The target is chorismate mutase from Alphaproteobacteria.

Target sequence: MSENNTRAPLPCPEMGKIREDIDNLDKDILQLLKKRLNLIEQAALVKPERNQVRDIARIDEVIALIRQEAKIANYPEDMAEAIWKNIIELSINYEYDAYDKKG

Starting nanobody (VHH) binder, numbered sequentially along the chain: QVQLQESGGGLVQAGGSLRLSCAASGSTVSSLIMGWYRQAPGKQRELVAVIAELATDYADSVKGRFTISRDNAKNTVYLQMDSLRPEDTAVYYCNAYYSGRLDDEYWGQGTQVTVSS

In silico complex, binder last:
Amino acid sequence: MSENNTRAPLPCPEMGKIREDIDNLDKDILQLLKKRLNLIEQAALVKPERNQVRDIARIDEVIALIRQEAKIANYPEDMAEAIWKNIIELSINYEYDAYDKKG
Amino acid sequence: QVQLQESGGGLVQAGGSLRLSCAASGSTVSSLIMGWYRQAPGKQRELVAVIAELATDYADSVKGRFTISRDNAKNTVYLQMDSLRPEDTAVYYCNAYYSGRLDDEYWGQGTQVTVSS
């Protein structure tokens, strides 16, 4: 007798396709985040000083850019900012580790 | 599993040149962050050079004398060592890891470089 794999119940039939499409988009988002992380690591390789890893002026610039791109895309600007603040902080912590690996 | 094989070491007079090779298998060199480390007798292993898709970096002691490069067709990373000095004498190790996997490193067995005065 095969064992059932239980997935979250569908509230209605249309949610089957919607969840499938979200799952596929999440895979694409992860691949883009992976590419972004590779660039963060390469930044760590070339920075001459550890204190350049957290660059406040650059952080402000990135947040401003993302808010403007969100506005152009009709995406909630505060949501985009909150997401990118987390991405940036996680990236900075990773970049410290990558920088310190050099020695 | 990524495997790394160094070659090209040997004995050379000061002022001479050598080219080290690091052939990779089990992955493509374009997917890896790769580098050369060296360890002289009685010293700590130290980074010599590192190469990624866009970035390269060098230890201060070798800048202008050593060049790291990559040949994707041969799946090989090189270290061109010019103007060699006796203090460059060491075992040279090839190192690689995937971006995002900092603690999961691969190492070659090392190749001896000896620079005589």

All structures and binding effects here are predictions from computed models of the interface, not measurements.

The first variant, S99P/L102P, was predicted to bind more weakly than the starting design, which remained the incumbent. In the binder's CDR3, Ser99 had hydrogen-bonded to target Asn38 and Glu41, while Leu102 lay against target Tyr94, Asp97, Ala98 and Lys101. The variant could not be placed reliably. Proline restricts the backbone and may have distorted the loop, but neither mutation could be singled out.

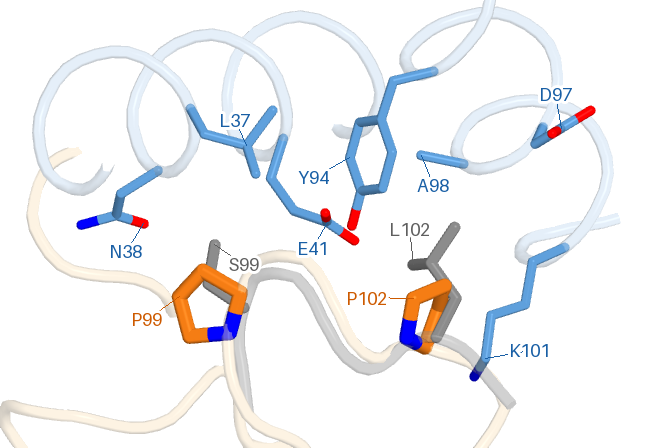
S99P/L102P near target Asn38, Glu41, Tyr94 and Lys101, with old side chains gray, new ones orange and target residues blue. Each close-up shows one of several predicted models, with close polar atoms joined by dashes; a bond that most other predictions lack is treated as absent in the text.

With A55V/D57N in CDR2, the modelled interaction got stronger, and this variant became the incumbent. Binder Ala55 had offered a backbone hydrogen bond to target Gln42, whereas valine rested against Gln42, Leu45 and Val46. Binder residue 57 traded a salt bridge with target Lys102 for a hydrogen bond to the backbone of Leu45. Better coverage of this nonpolar patch plausibly outweighed the lost charge pair.

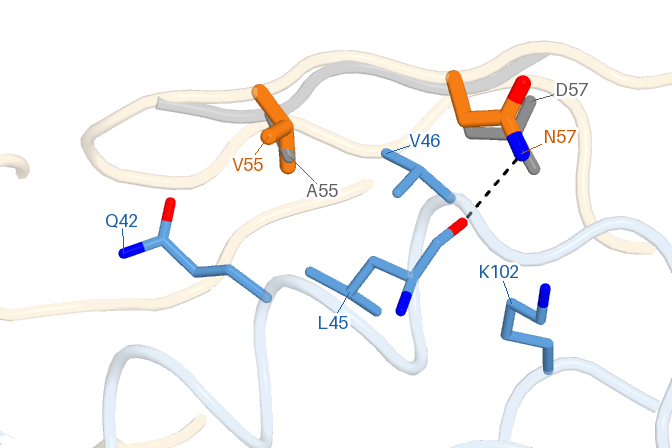
A55V/D57N beside target Gln42, Leu45, Val46 and Lys102.

I33R/L102K was expected to reduce affinity sharply and was discarded. Binder Ile33, in CDR1, had touched target Glu41, and binder Leu102 had covered the surface around target Ala98. No dependable model of the complex emerged. Although acidic target residues lay near both positions, long charged side chains may have been too costly to bury.

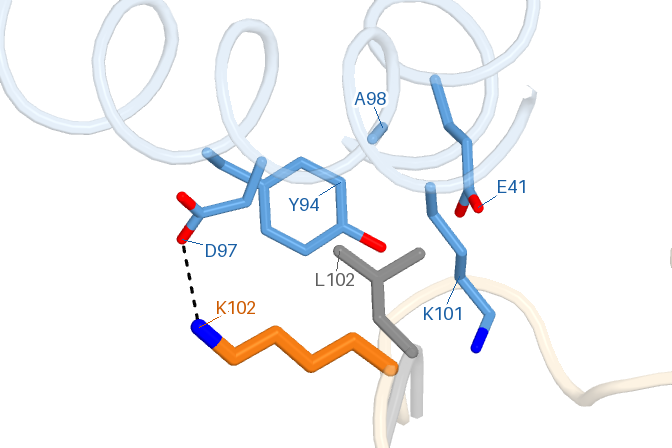
L102K with target Glu41, Tyr94, Asp97, Ala98 and Lys101.

V50I/E105Q left predicted binding about the same, so the incumbent stayed. In CDR2, Ile50 met target Leu45 just as valine had. In CDR3, neutral Gln105 gave up the salt bridge to target Lys101, and binder Tyr97 and Leu102 also lost interactions with that lysine. Binder Ile33 newly reached Leu45, which may have compensated.

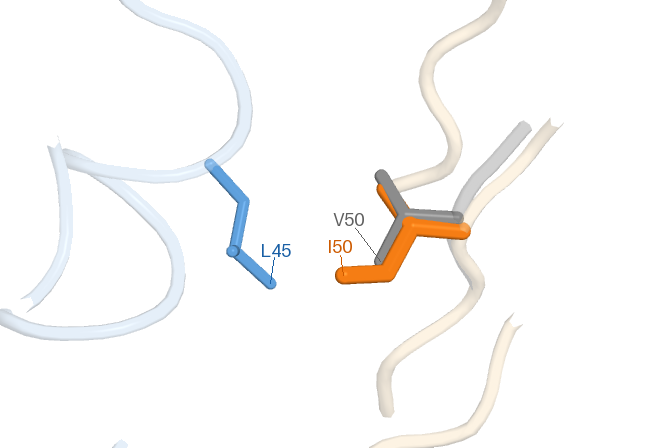
V50I next to target Leu45.

The variant I33V/L102V was predicted to bind more tightly and took over as the incumbent. Binder Val33 still touched target Glu41. Val102 kept leucine's neighbours, but its backbone hydrogen bond went to target Tyr94 instead of Lys101. Binder Tyr37, in the framework, and Asn95, in CDR3, now hydrogen-bonded to Lys101, although binder Tyr97 lost its bond to Glu41 and Glu53 its bond to target Gln42. The smaller side chains perhaps let the surfaces settle together differently.

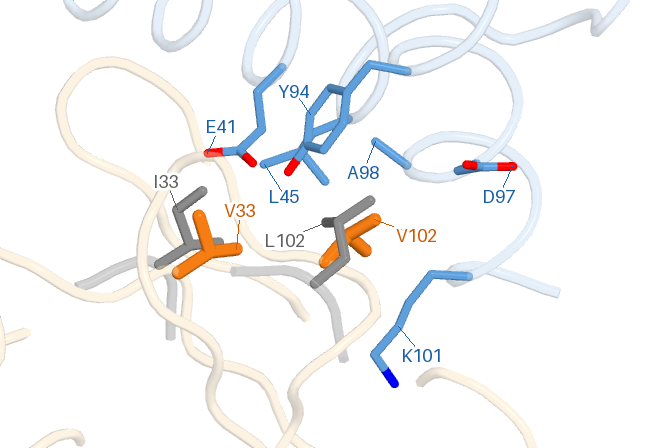
I33V/L102V among target Glu41, Leu45, Tyr94, Asp97, Ala98 and Lys101.

E53I/L54M weakened the modelled interaction and was dropped. In CDR2, Glu53 had only grazed target Asn38 and Gln42, and isoleucine merely brushed Gln42. Met54 preserved leucine's contact and backbone hydrogen bond with Gln42. Neighbouring binder Val55, however, lost its own bond to that residue, suggesting a small shift of the loop.

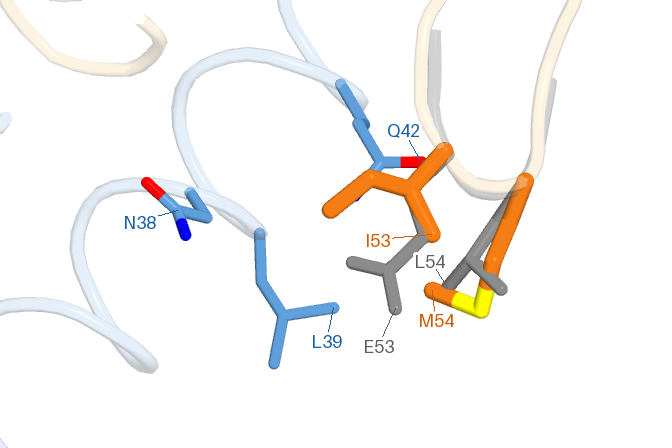
E53I/L54M near target Asn38, Leu39 and Gln42.

For L54Q/G100S, the prediction was much weaker binding, and the incumbent was retained. Binder Leu54 had leaned on target Gln42, while the backbone of Gly100, in CDR3, had hydrogen-bonded to target Glu41 and Tyr94. The variant's position on the target was uncertain. Losing a nonpolar side chain or glycine's backbone freedom could each have mattered.

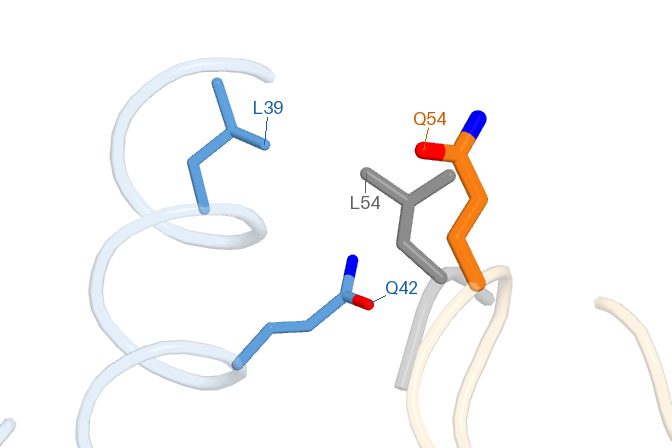
L54Q, overlaid on the earlier design's pose, beside target Leu39 and Gln42.

R101P/E105Y, both in CDR3, was expected to reduce affinity greatly and was not kept. The backbone of binder Arg101 had hydrogen-bonded to target Tyr94, and binder Glu105 had paired with target Lys101. No reliable binding arrangement was found. Since losing the charge at 105 had been tolerated in V50I/E105Q, the proline or tyrosine's bulk seemed the likelier cause.

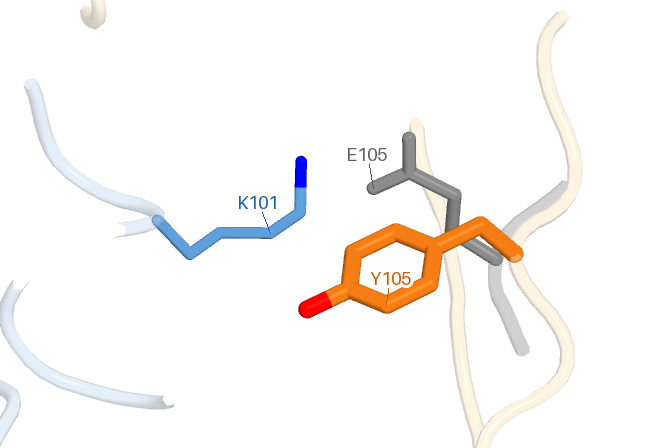
E105Y, overlaid on the earlier design's pose, near target Lys101.

The modelled interaction became far weaker with V55F/Y97L, leaving the incumbent in place. Binder Val55 had fitted against target Gln42, Leu45 and Val46, and Tyr97, in CDR3, had spanned target Glu41 and Lys101. The variant could not be positioned with confidence. Phenylalanine may have crowded the first site, while leucine lacked tyrosine's reach at the second.

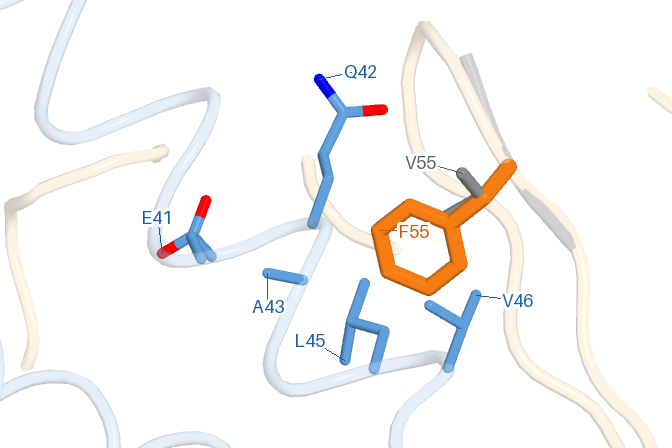
V55F, overlaid on the earlier design's pose, with target Gln42, Leu45 and Val46.

S99P/D103R was expected to enhance affinity and became the incumbent. Binder Pro99 replaced serine's hydrogen bonds to target Asn38 and Glu41 with close contact against both. Asp103, also in CDR3, had lacked a lasting partner, but arginine formed a salt bridge with target Asp97. Elsewhere, binder Val33 reached target Leu45, Glu53 hydrogen-bonded to Asn38, and Tyr97 regained its bond to Glu41. Proline was thus acceptable at 99, which pointed to L102P as the likelier problem in the first variant.

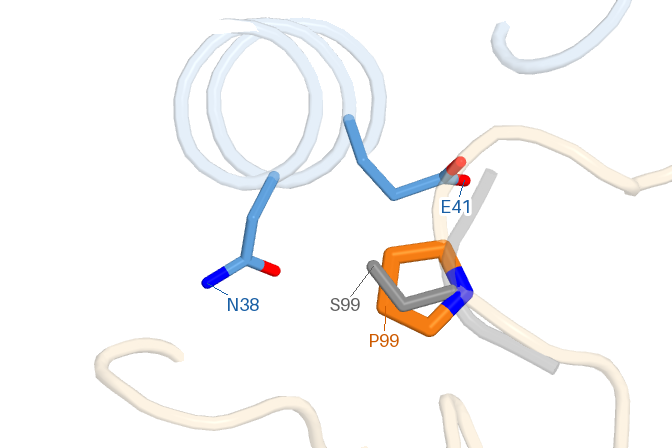
S99P against target Asn38 and Glu41.

V55Q/N57K was predicted to bind more weakly and was set aside. Binder Gln55 retained target Gln42 and Val46 but lost Leu45. Binder Lys57 gave up the hydrogen bond to the Leu45 backbone and brought its positive charge close to target Lys102. Binder Val33 also lost Leu45, so both charge repulsion and poorer coverage of that leucine probably contributed.

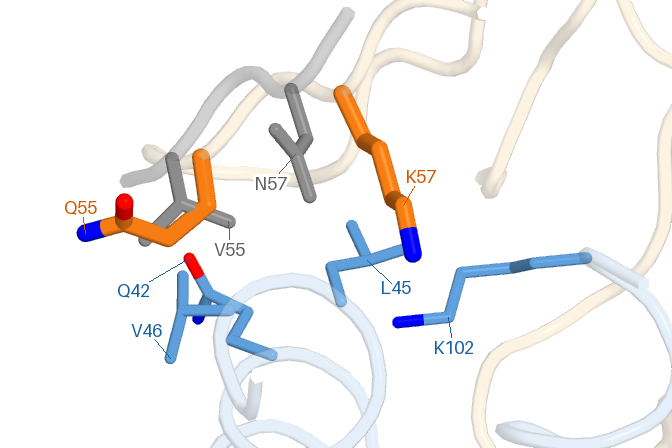
V55Q/N57K beside target Gln42, Leu45, Val46 and Lys102.

A large drop in predicted affinity followed V33T/V50F, and the incumbent stood. Binder Thr33, similar to valine in shape but more polar, only skimmed target Glu41 and Leu45. Binder Phe50 left Leu45 for target Lys101, and binder Pro99 lost touch with Glu41. The ring may have been too large for a space that accepted valine or isoleucine.

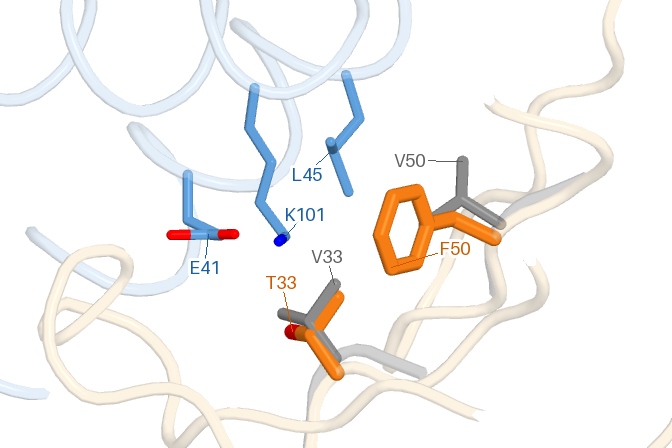
V33T/V50F near target Glu41, Leu45 and Lys101.

N57E/G100L gave a weaker modelled interaction and was not carried forward. Binder Glu57 touched target Leu45 and Val46 but lacked asparagine's hydrogen bond. Binder Leu100 kept the backbone bonds to target Glu41 and Tyr94 and added contact with Lys34, Leu37 and Asn38. Meanwhile, binder Val33 lost Glu41 and Leu45, so the new contacts apparently came at the expense of the existing fit.

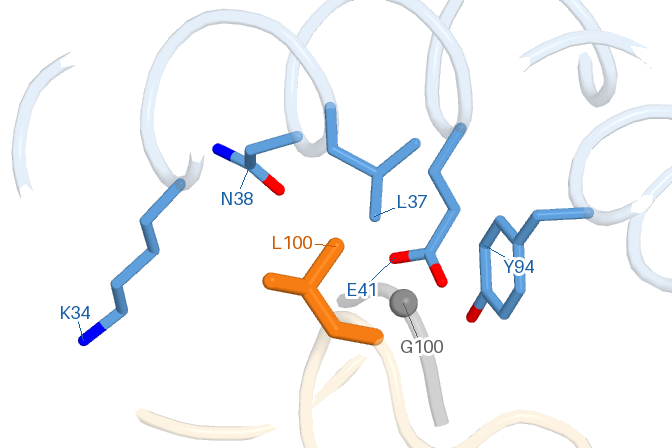
G100L with target Lys34, Leu37, Asn38, Glu41 and Tyr94.

P99S/V102L, which restored the starting residues at those positions, was expected to reduce affinity, so the incumbent held. Binder Ser99 recovered its hydrogen bonds to target Asn38 and Glu41, but Leu102 lacked valine's contact with target Lys101, and binder Val33 came away from Glu41 and Leu45. The result supported Pro99 and Val102 as a pair, without separating their contributions.

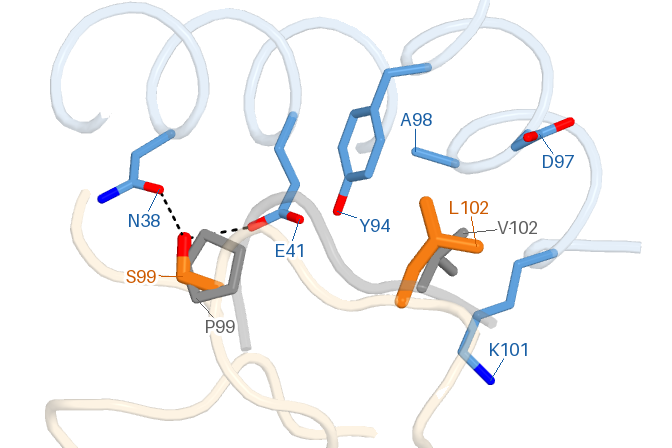
P99S/V102L among target Asn38, Glu41, Tyr94, Asp97, Ala98 and Lys101.

With V33F/V55H, binding was predicted to be far weaker, and the variant was discarded. Both binder valines had adjoined target Leu45, with Val33 also meeting Glu41 and Val55 meeting Gln42 and Val46. Modelling gave no trustworthy complex. Rings were plausibly too bulky for one or both of these sites.

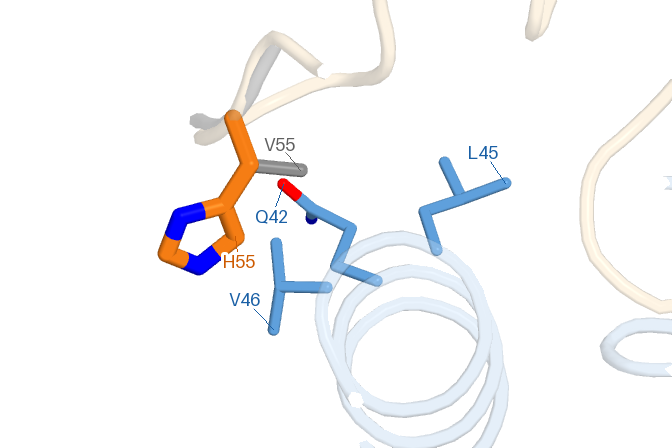
V55H, overlaid on the earlier design's pose, beside target Gln42, Leu45 and Val46.

L54F/V55T made the modelled interaction much weaker and did not displace the incumbent. Binder Phe54 kept target Gln42 and reached Leu39. Binder Thr55 retained its backbone bond to Gln42, but its side chain met only target Val46, and binder Val33 lost Leu45 as well. Uncovering Leu45 was again a plausible cost, though the contacts did not fully explain so large a decline.

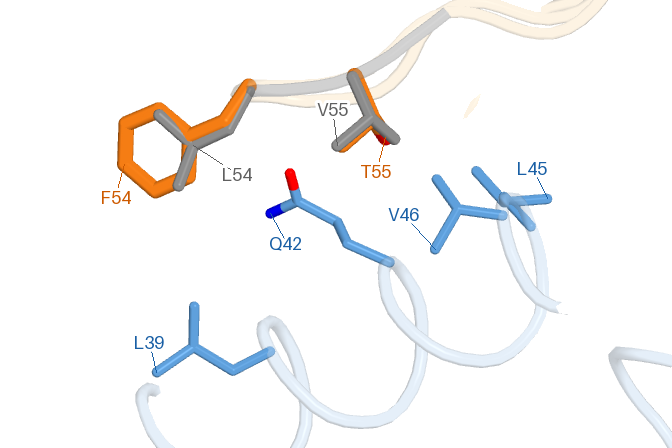
L54F/V55T near target Leu39, Gln42, Leu45 and Val46.

Y97W/V102M was predicted to bind more weakly and was not adopted. Binder Trp97 reproduced tyrosine's interactions with target Glu41 and Lys101, and Met102 kept all of valine's partners. The losses lay elsewhere, as binder Val33 parted from target Glu41 and Leu45, and binder Tyr37 exchanged its hydrogen bond to Lys101 for one to that residue's backbone. The larger side chains may have propped the surfaces apart.

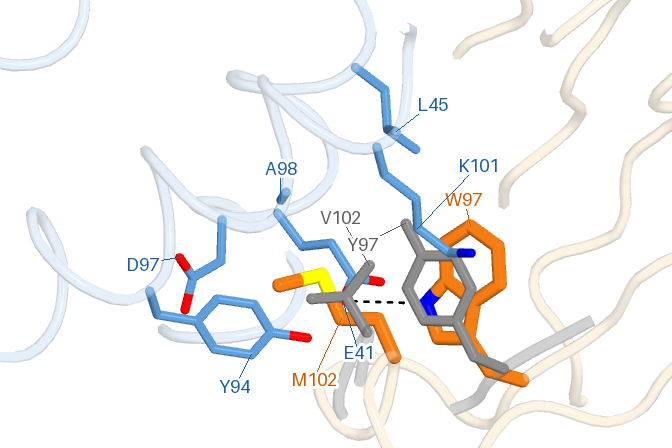
Y97W/V102M with target Glu41, Leu45, Tyr94, Asp97, Ala98 and Lys101.

The best design overall combined I33V/A55V/D57N/S99P/L102V/D103R. It was predicted to bind far more tightly than the starting nanobody, with moderate confidence in its modelled interface.

Final sequence: QVQLQESGGGLVQAGGSLRLSCAASGSTVSSLVMGWYRQAPGKQRELVAVIAELVTNYADSVKGRFTISRDNAKNTVYLQMDSLRPEDTAVYYCNAYYPGRVRDEYWGQGTQVTVSS

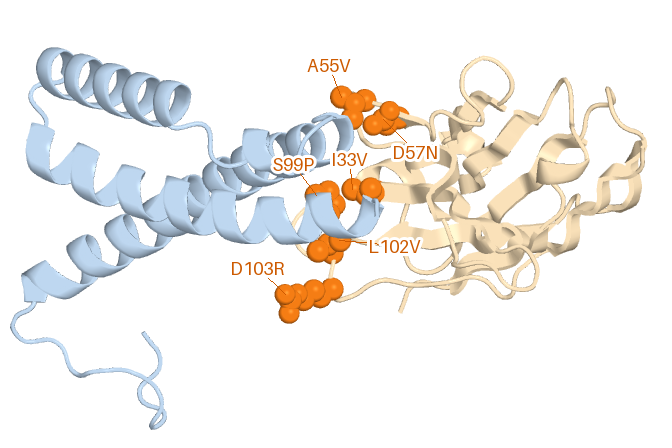
The final complex, with the target pale blue, the binder pale orange and side chains that differ from the start as orange spheres.

On this helical target surface, the predictions favored compact nonpolar side chains at binder positions 33, 50 and 55, surrounding target Leu45. Valine suited each, and isoleucine was tolerated at 50. Binder Leu54 lay against target Gln42, which the CDR2 backbone also hydrogen-bonded, and neutral Asn57 bonded to the Leu45 backbone. In CDR3, the favored set was Tyr97, Pro99 and Gly100 around target Glu41, a small Val102 against target Tyr94, Asp97, Ala98 and Lys101, and a positive Arg103 opposite Asp97. Binder Tyr37, Asn95 and Glu105 supplied polar partners for target Lys101, though the charge at 105 appeared dispensable.

The predictions disfavored variants with rings or polar side chains at binder positions 33 and 55, phenylalanine at 50, lysine at 57 near target Lys102, proline at 101 or 102, or longer side chains at 102. Because mutations came in pairs, these preferences remained inferences, but extra contacts from larger side chains repeatedly failed to improve predicted binding when coverage of target Leu45 was lost.